# Changes to a nanobody against the toxin RelE

The target was the addiction module toxin RelE: MRIYSKSTLIEFWKKNPKSEKQLRAFYSIIKNTEFKNSNEVIALFNTADVVKDGKIIFNICRNDFRLIVKFNYQKHAAFIRFIGTHKEYDKLNIESL

The starting nanobody, numbered sequentially rather than by an antibody scheme, was: EVQLLESGGGEVQPGGSLRLSCAASGFTLSTDLMSWYRQAPGKQREWVSTIHPGGTTYYAESVKGRFTISRDNAKNTLYLQMSSLRAEDTAVYYCARYSLGPGSQLGFIEGVVWGQGTLVTVKP

Modelled complex:
Amino acid sequence: MRIYSKSTLIEFWKKNPKSEKQLRAFYSIIKNTEFKNSNEVIALFNTADVVKDGKIIFNICRNDFRLIVKFNYQKHAAFIRFIGTHKEYDKLNIESL
Amino acid sequence: EVQLLESGGGEVQPGGSLRLSCAASGFTLSTDLMSWYRQAPGKQREWVSTIHPGGTTYYAESVKGRFTISRDNAKNTLYLQMSSLRAEDTAVYYCARYSLGPGSQLGFIEGVVWGQGTLVTVKP
Repeated sequence: MRIYSKSTLIEFWKKNPKSEKQLRAFYSIIKNTEFKNSNEVIALFNTADVVKDGKIIFNICRNDFRLIVKFNYQKHAAFIRFIGTHKEYDKLNIESL
Repeated sequence: EVQLLESGGGEVQPGGSLRLSCAASGFTLSTDLMSWYRQAPGKQREWVSTIHPGGTTYYAESVKGRFTISRDNAKNTLYLQMSSLRAEDTAVYYCARYSLGPGSQLGFIEGVVWGQGTLVTVKP
């Protein structure tokens, strides 16, 4: 799938180096795989949570970080909406992302 | 060095069966997340099936009830048993290994290794 954008992930792991391996792996998997629905994504990322509007919440570095990605399966595209700490995530309104 | 080597591809008639093998070296297969993927000419690589370290299995809707993923930990080998094959199953099939982070048994993919692929052709 096309993923928008790698630079958002790079900027984050430069500030949070422990996240680099998992975010690089995440990017590589999404970029190189055609996912048809959320069930296919969760088959790999079984701790992720499916929420409204094509959004999936991923755990990065166990409980340290949250990654929110909006998927458009018909357009073969994934959009990074948020990457941050668990505390920053707890303050979000996910519906507005 | 981590390596994956697929075998068992070939030509088969519609409704036929094949068993694909993926021999793993350089890691213990039972502790990693393992998948099968396929790529038809001119298409993107699509997910087929996954087996988690605990043995839970997942399948793409297009292959449910026809394909079975399994592993033999003593042989360090992943399998895909394919049955009721159709023309749309024609593809190069790849196995993939997903490494998990240190100190975690689940949920934190840190890398992916692909095999070289094995061709499955279902004759029209």

Every structure and binding outcome described here was predicted by computation, and none was measured.

Round 1. Compared with the starting design, our first template, the binder carrying Gly107 to Leu and Glu110 to Leu in CDR3 showed a predicted loss of affinity. Glu110 had rested against the target's Lys21 and Gln22, whereas its replacement only grazed Ala25. Position 107 traded faint contacts with the target's Asn46, Thr47 and Asn59 for equally faint ones with Ile29 and Leu44. Neither leucine seemed to find a snug site, though their effects could not be separated.

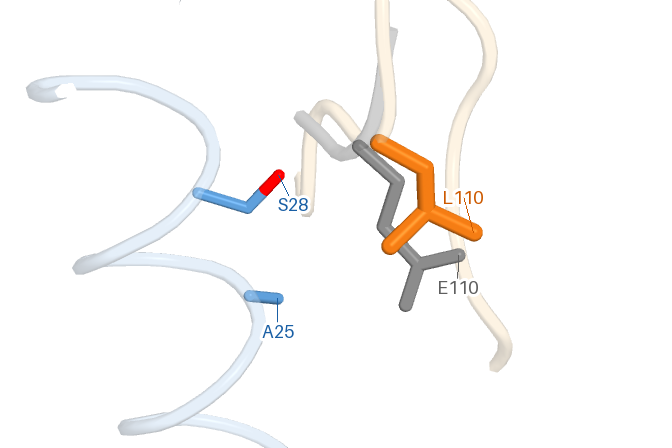
Glu110 to Leu near target Ala25 and Ser28, with the old binder laid onto the new pose, the old side chain gray, the new one orange and target residues blue. In every panel, a dashed line is a polar contact in that particular model; the text follows the consensus of the predictions, so the two can differ.

Round 2. The computed binding call for Leu106 to Met, in CDR3, was essentially no change. The leucine had made no lasting contact, while the more flexible methionine lay against the target's Asn46. That added contact brought no evident benefit, and the template stayed as it was.

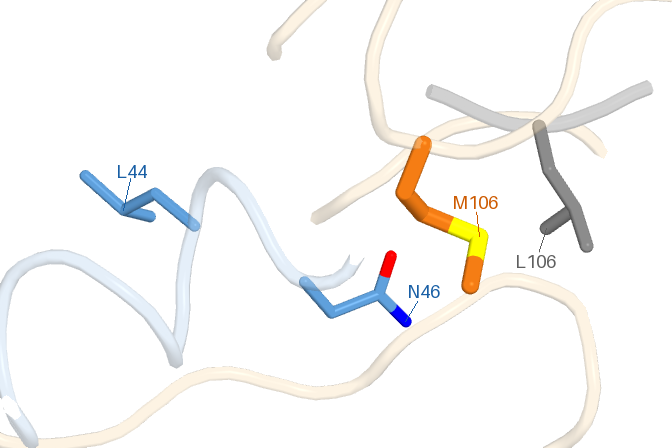
Leu106 to Met, with target Leu44 and Asn46.

Round 3. Tyr98 to Phe with Ile109 to Leu, both in CDR3, was predicted to be detrimental to binding. Without its hydroxyl, ring 98 still met the target's Ile29 but lost Leu44, while position 109 kept the target's Ile29 and Phe45. This hydrophobic patch may have been sensitive to exact shape, but either change could have caused the loss.

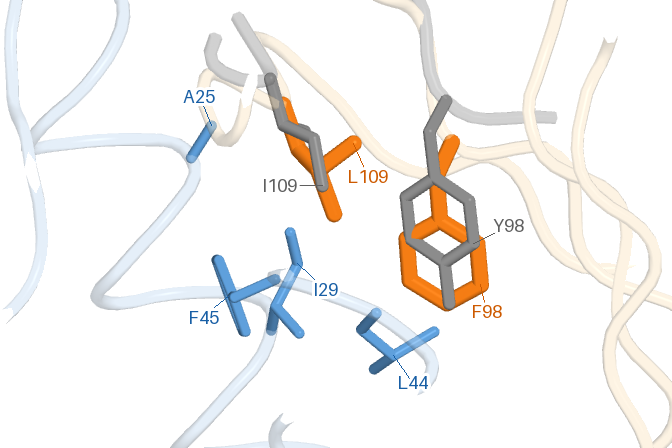
Tyr98 to Phe and Ile109 to Leu, with target Ala25, Ile29, Leu44 and Phe45.

Round 4. Phe108 to Glu, placed in the template's CDR3, seemed favorable to modelled binding. The phenylalanine had lain across the target's Gln22, Asn59, Ile60, Cys61 and Arg62. Glutamate kept Gln22 and Arg62 and added a hydrogen bond to the Arg62 backbone, while the binder's Val112 gained contact with the target's Ile29. An acid probably suited these polar and positively charged neighbors better than a ring did, despite touching less of the target. This design became the template.

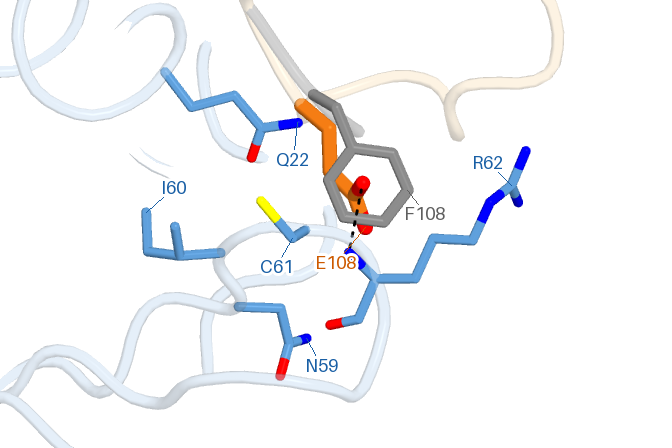
Phe108 to Glu, with target Gln22, Asn59, Ile60, Cys61 and Arg62.

Round 5. The binder's CDR3 was changed by Gly103 to Trp and Glu108 to Asp, and what followed was a large predicted impairment of binding. Tryptophan leaned on the target's Arg62 but gave up the hydrogen bond that the glycine's backbone had made to it. The shorter acid still bonded to the Arg62 backbone, yet no longer nestled against that residue or the target's Gln22. Binder Gln44 also lost its hydrogen bond to target Met1, and binder Ile109 its contact with target Leu44, suggesting a disturbance that spread.

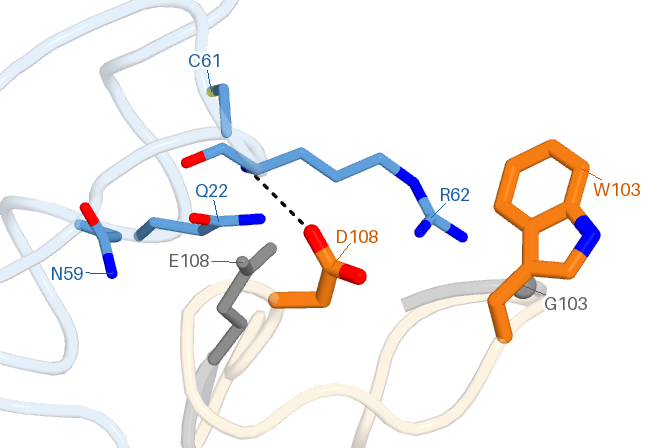
Gly103 to Trp and Glu108 to Asp, with target Gln22, Asn59, Cys61 and Arg62.

Round 6. There was reason to expect that Glu110 to Asp with Val112 to Asn, both in CDR3, made binding far weaker. In the template, Glu110 had touched the target's Lys21, and Val112 its Ile29. The variant could not be placed reliably on the target, so its contacts were unknown. A shorter reach toward the lysine, or a polar amide beside the isoleucine, might have been responsible.

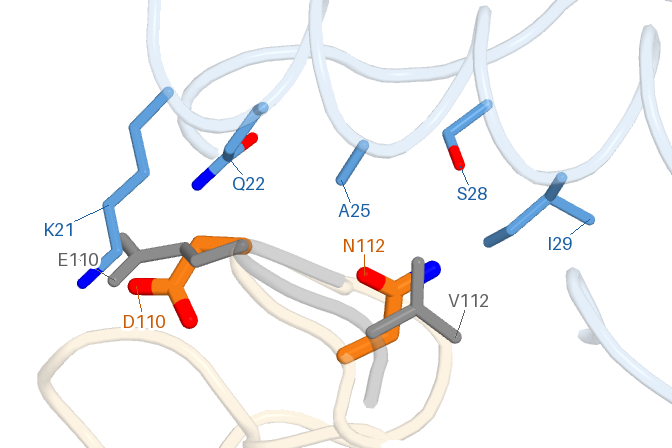
Glu110 to Asp and Val112 to Asn, with target Lys21, Gln22, Ala25, Ser28 and Ile29.

Round 7. Compared with the template, which now held Glu108, the binder carrying Leu106 to Met showed about the same predicted affinity. Here leucine already reached the target's Asn46, and methionine did likewise. The two similarly sized nonpolar side chains appeared interchangeable, and the template kept its leucine.

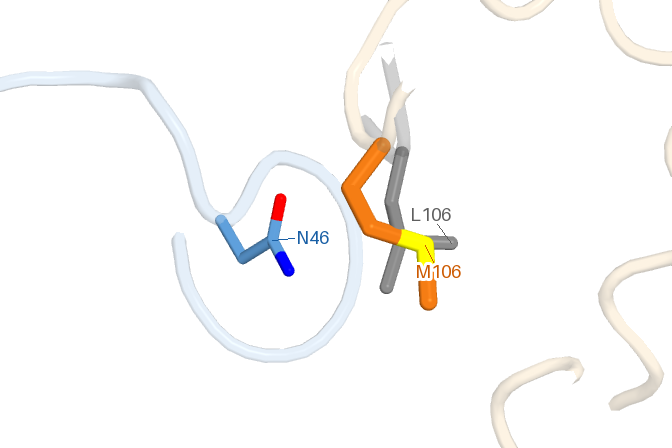
Leu106 to Met beside target Asn46.

Round 8. The computed binding call for Gly101 to Pro with Leu106 to Met, both in CDR3, was a gain. Position 106 stayed against the target's Asn46, and proline brushed the target's Gln22 where glycine had had no regular partner. Since methionine alone had just been neutral, the gain pointed to proline, by itself or together with methionine. So light a contact explained little, but proline restricts the backbone and may have steadied the loop. Both changes entered the template.

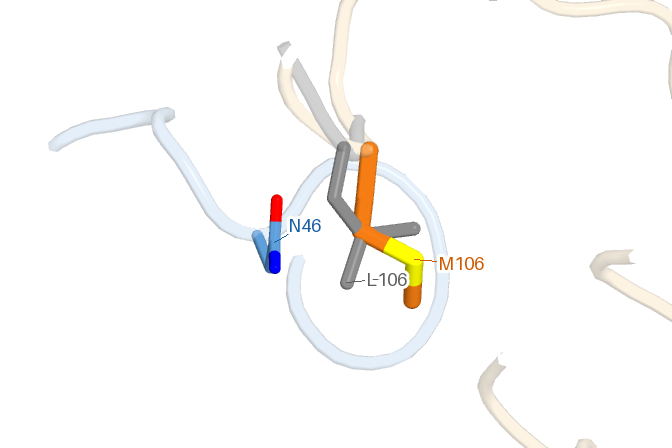
Leu106 to Met, one of this round's changes, with target Asn46.

Round 9. Tyr98 to Phe, now on its own, was predicted to be detrimental to binding relative to the new template. Both rings sat against the target's Ile29 and Leu44, so the contacts did not explain the loss. The tyrosine hydroxyl apparently mattered, perhaps by helping to position the ring or the loop.

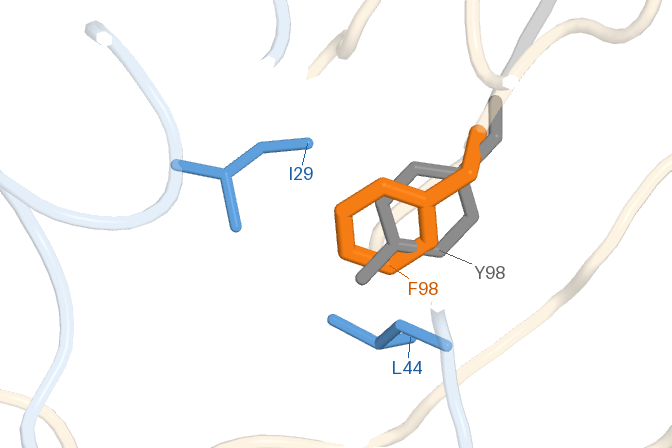
Tyr98 to Phe, with target Ile29 and Leu44.

Round 10. Leu33 to Ile, placed in the template's CDR1, seemed unfavorable to modelled binding. Either side chain made only glancing contact with the target's Leu44, which left the cause unclear. Isoleucine branches closer to the backbone and may have fitted less well among the binder's own residues.

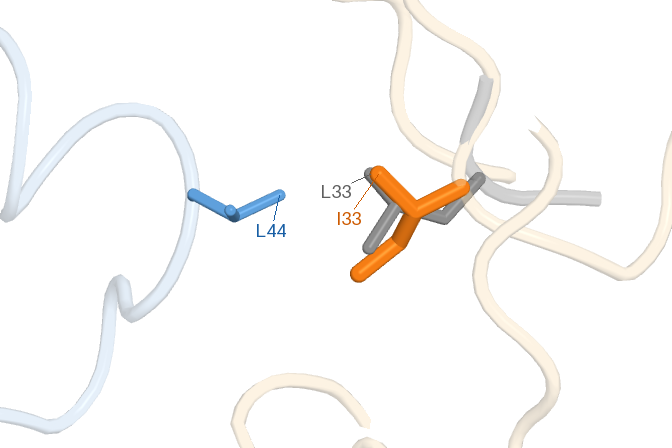
Leu33 to Ile beside target Leu44.

Round 11. The binder was changed by Gln105 to Asn in CDR3, and no net effect on predicted binding followed. The shorter amide gave up a faint contact with the target's Thr47, while the binder's framework Gln44 gained a hydrogen bond to the backbone of target Lys31. These differences were presumably minor or offsetting, and the change was not carried forward.

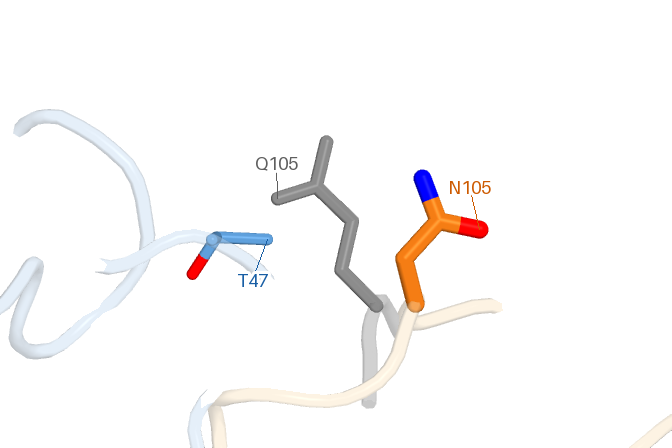
Gln105 to Asn, with target Thr47.

Round 12. There was reason to expect that Asp32 to Ser, in CDR1, made binding neither stronger nor weaker. Neither residue engaged the target consistently, which probably explained why the charge was dispensable. The binder's Gln44 picked up a hydrogen bond to the target's Lys31 backbone and a contact with its Asn32, without evident benefit. The template stood.

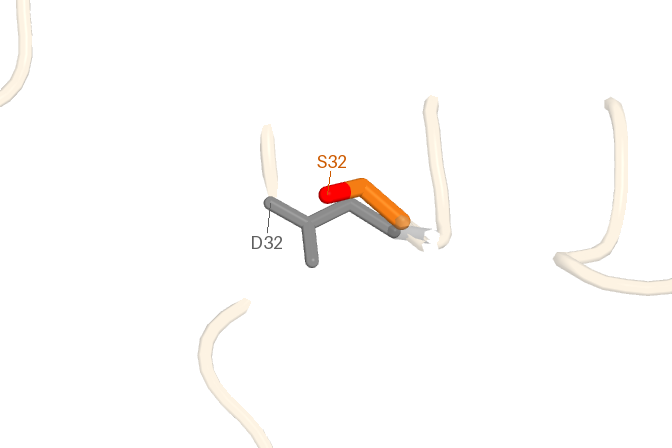
Asp32 to Ser, with no target residue near enough to be drawn.

Round 13. Compared with the template, the binder carrying Pro102 to Ser and Gly103 to Gln in CDR3 showed a predicted loss of affinity. Serine lost proline's light touch on the target's Arg62, and glutamine only skimmed that arginine where the glycine backbone had hydrogen-bonded to it. The binder's Glu108 gained contact with target Gln22 but lost the salt bridge to Arg62 that it made in this template. Together, the changes probably reshaped the loop around the arginine.

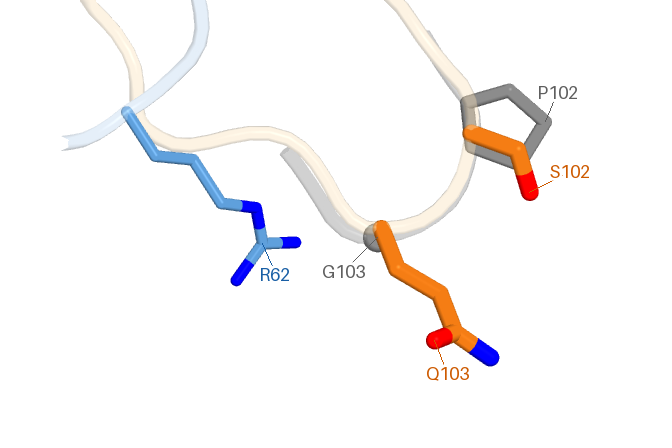
Pro102 to Ser and Gly103 to Gln, with target Arg62.

Round 14. The computed binding call for Met106 to His was a loss. Methionine had lain against the target's Asn46, whereas histidine only grazed Asn46 and Thr47, and the binder's Gln44 lost its hydrogen bond to the target's Met1 backbone. As leucine had also served here, the position seemed to prefer a nonpolar chain to a rigid polar ring.

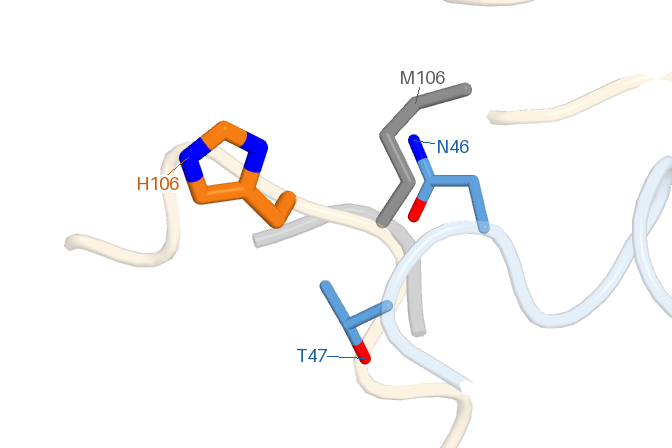
Met106 to His, with target Asn46 and Thr47.

Round 15. Tyr98 to Phe with Glu108 to Asp was predicted to be highly detrimental to binding. Ring 98 kept its partners, but position 108 lost its salt bridge, hydrogen bond and close fit with the target's Arg62, leaving only faint contacts with Gln22, Cys61 and Arg62. Binder Tyr58 also parted from target Ala43. Phe98 alone had cost less, so the shorter acid probably added to the damage.

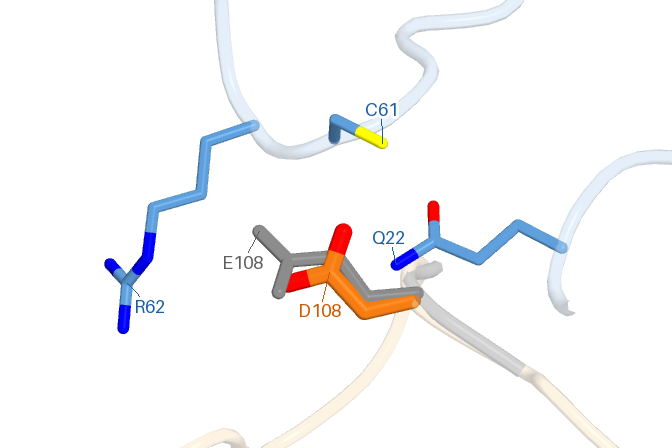
Glu108 to Asp, with target Gln22, Cys61 and Arg62.

Round 16. Tyr98 to Trp, placed in the template, seemed strongly unfavorable to modelled binding. Tyrosine had rested on the target's Ile29 and Leu44, but with tryptophan no dependable arrangement of the complex emerged. The double ring may have been too bulky, and like phenylalanine it lacked the hydroxyl. Being aromatic was evidently not enough.

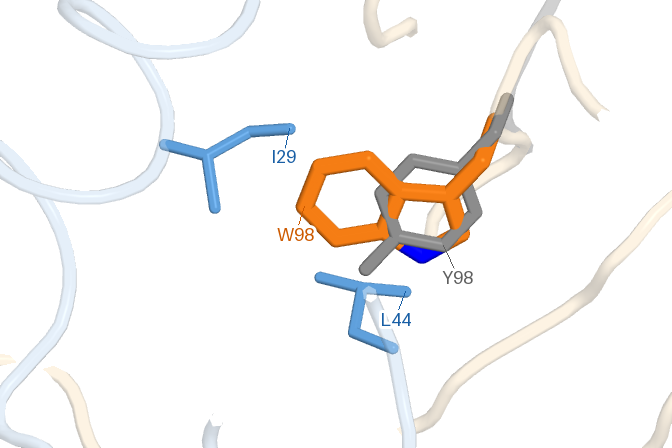
Tyr98 to Trp, laid onto the template's pose, with target Ile29 and Leu44.

Round 17. The binder was changed by Tyr98 to Lys and Gly107 to His, and a severe impairment of predicted binding followed. Tyr98 had covered the target's Ile29 and Leu44, and the Gly107 backbone had hydrogen-bonded to the target's Asn46. The variant's placement was too uncertain to read contacts from. A charge on the hydrophobic patch and crowding at the former glycine were both plausible causes.

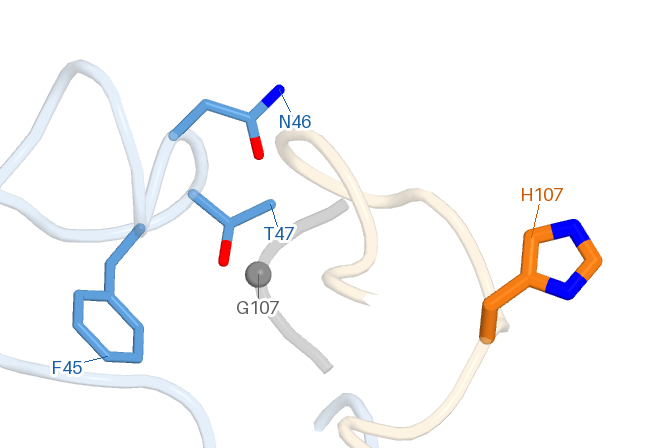
Gly107 to His, laid onto the template's pose, with target Phe45, Asn46 and Thr47.

Round 18. There was reason to expect that Ile109 to Thr made binding far weaker. Isoleucine had nestled among the target's Ile29, Leu44 and Phe45, while threonine held no stable contact, and the bond from binder Gln44 to target Met1 disappeared too. Threonine shares isoleucine's branching but is smaller and polar, so hydrophobic bulk was probably what this site needed.

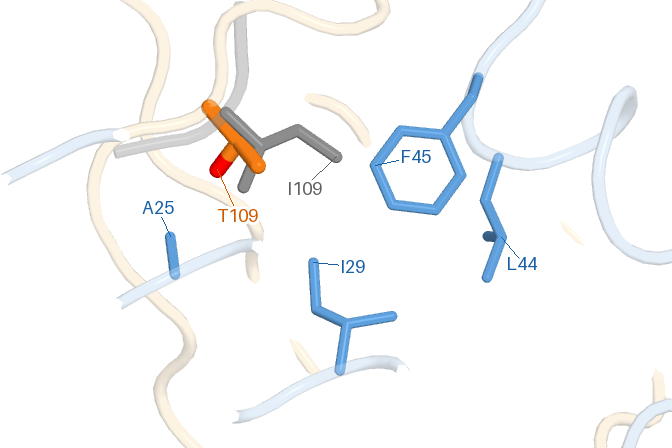
Ile109 to Thr, with target Ala25, Ile29, Leu44 and Phe45.

The best design was the template from round 8, carrying Gly101 to Pro, Leu106 to Met and Phe108 to Glu. It was predicted to bind far better than the starting design, with moderate confidence in its modelled interface.

Its sequence was: EVQLLESGGGEVQPGGSLRLSCAASGFTLSTDLMSWYRQAPGKQREWVSTIHPGGTTYYAESVKGRFTISRDNAKNTLYLQMSSLRAEDTAVYYCARYSLPPGSQMGEIEGVVWGQGTLVTVKP

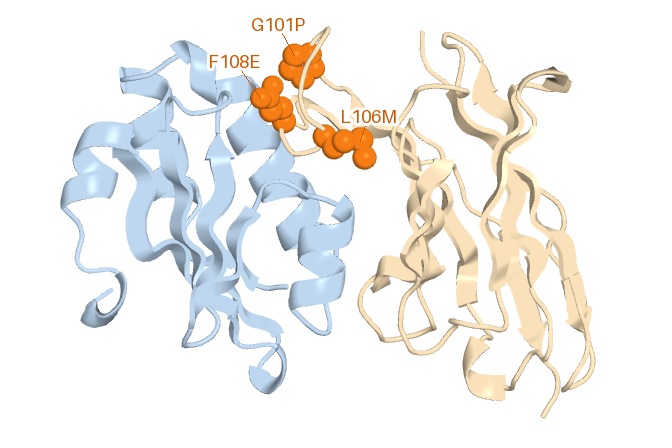
The whole final complex, with the target pale blue, the binder pale orange and the side chains that differ from the start as orange spheres.

So what did RelE want from a binder? The predictions favored a CDR3 that covered the target's hydrophobic Ile29, Leu44 and Phe45 with Tyr98 and Ile109, and met its Arg62 with an acid of glutamate's length at 108. They also favored proline at binder position 101, tested only alongside Met106, and a nonpolar chain at 106 against the target's Asn46. The binder's Gly103 and Gly107 supplied backbone hydrogen bonds, and its Glu110 met target Lys21. These looked worth keeping, although each was changed only as part of a pair.

Outside CDR3, the binder's Tyr37, Trp47, His52 and Tyr58 lay along the target's Thr33, Glu40, Ala43 and Asn46. Binder Gln44 and Arg45 hydrogen-bonded to the target's backbone, and binder Glu46 formed a salt bridge with target Lys36. None of these was varied, so their importance remained untested.

The predictions tolerated serine at binder position 32 and asparagine at 105. They disfavored replacing Tyr98 even with another aromatic, a small polar residue at 109, histidine at 106, isoleucine at 33 and, on the evidence of paired changes, a shorter acid at 108 or bulky side chains in place of Gly103 and Gly107.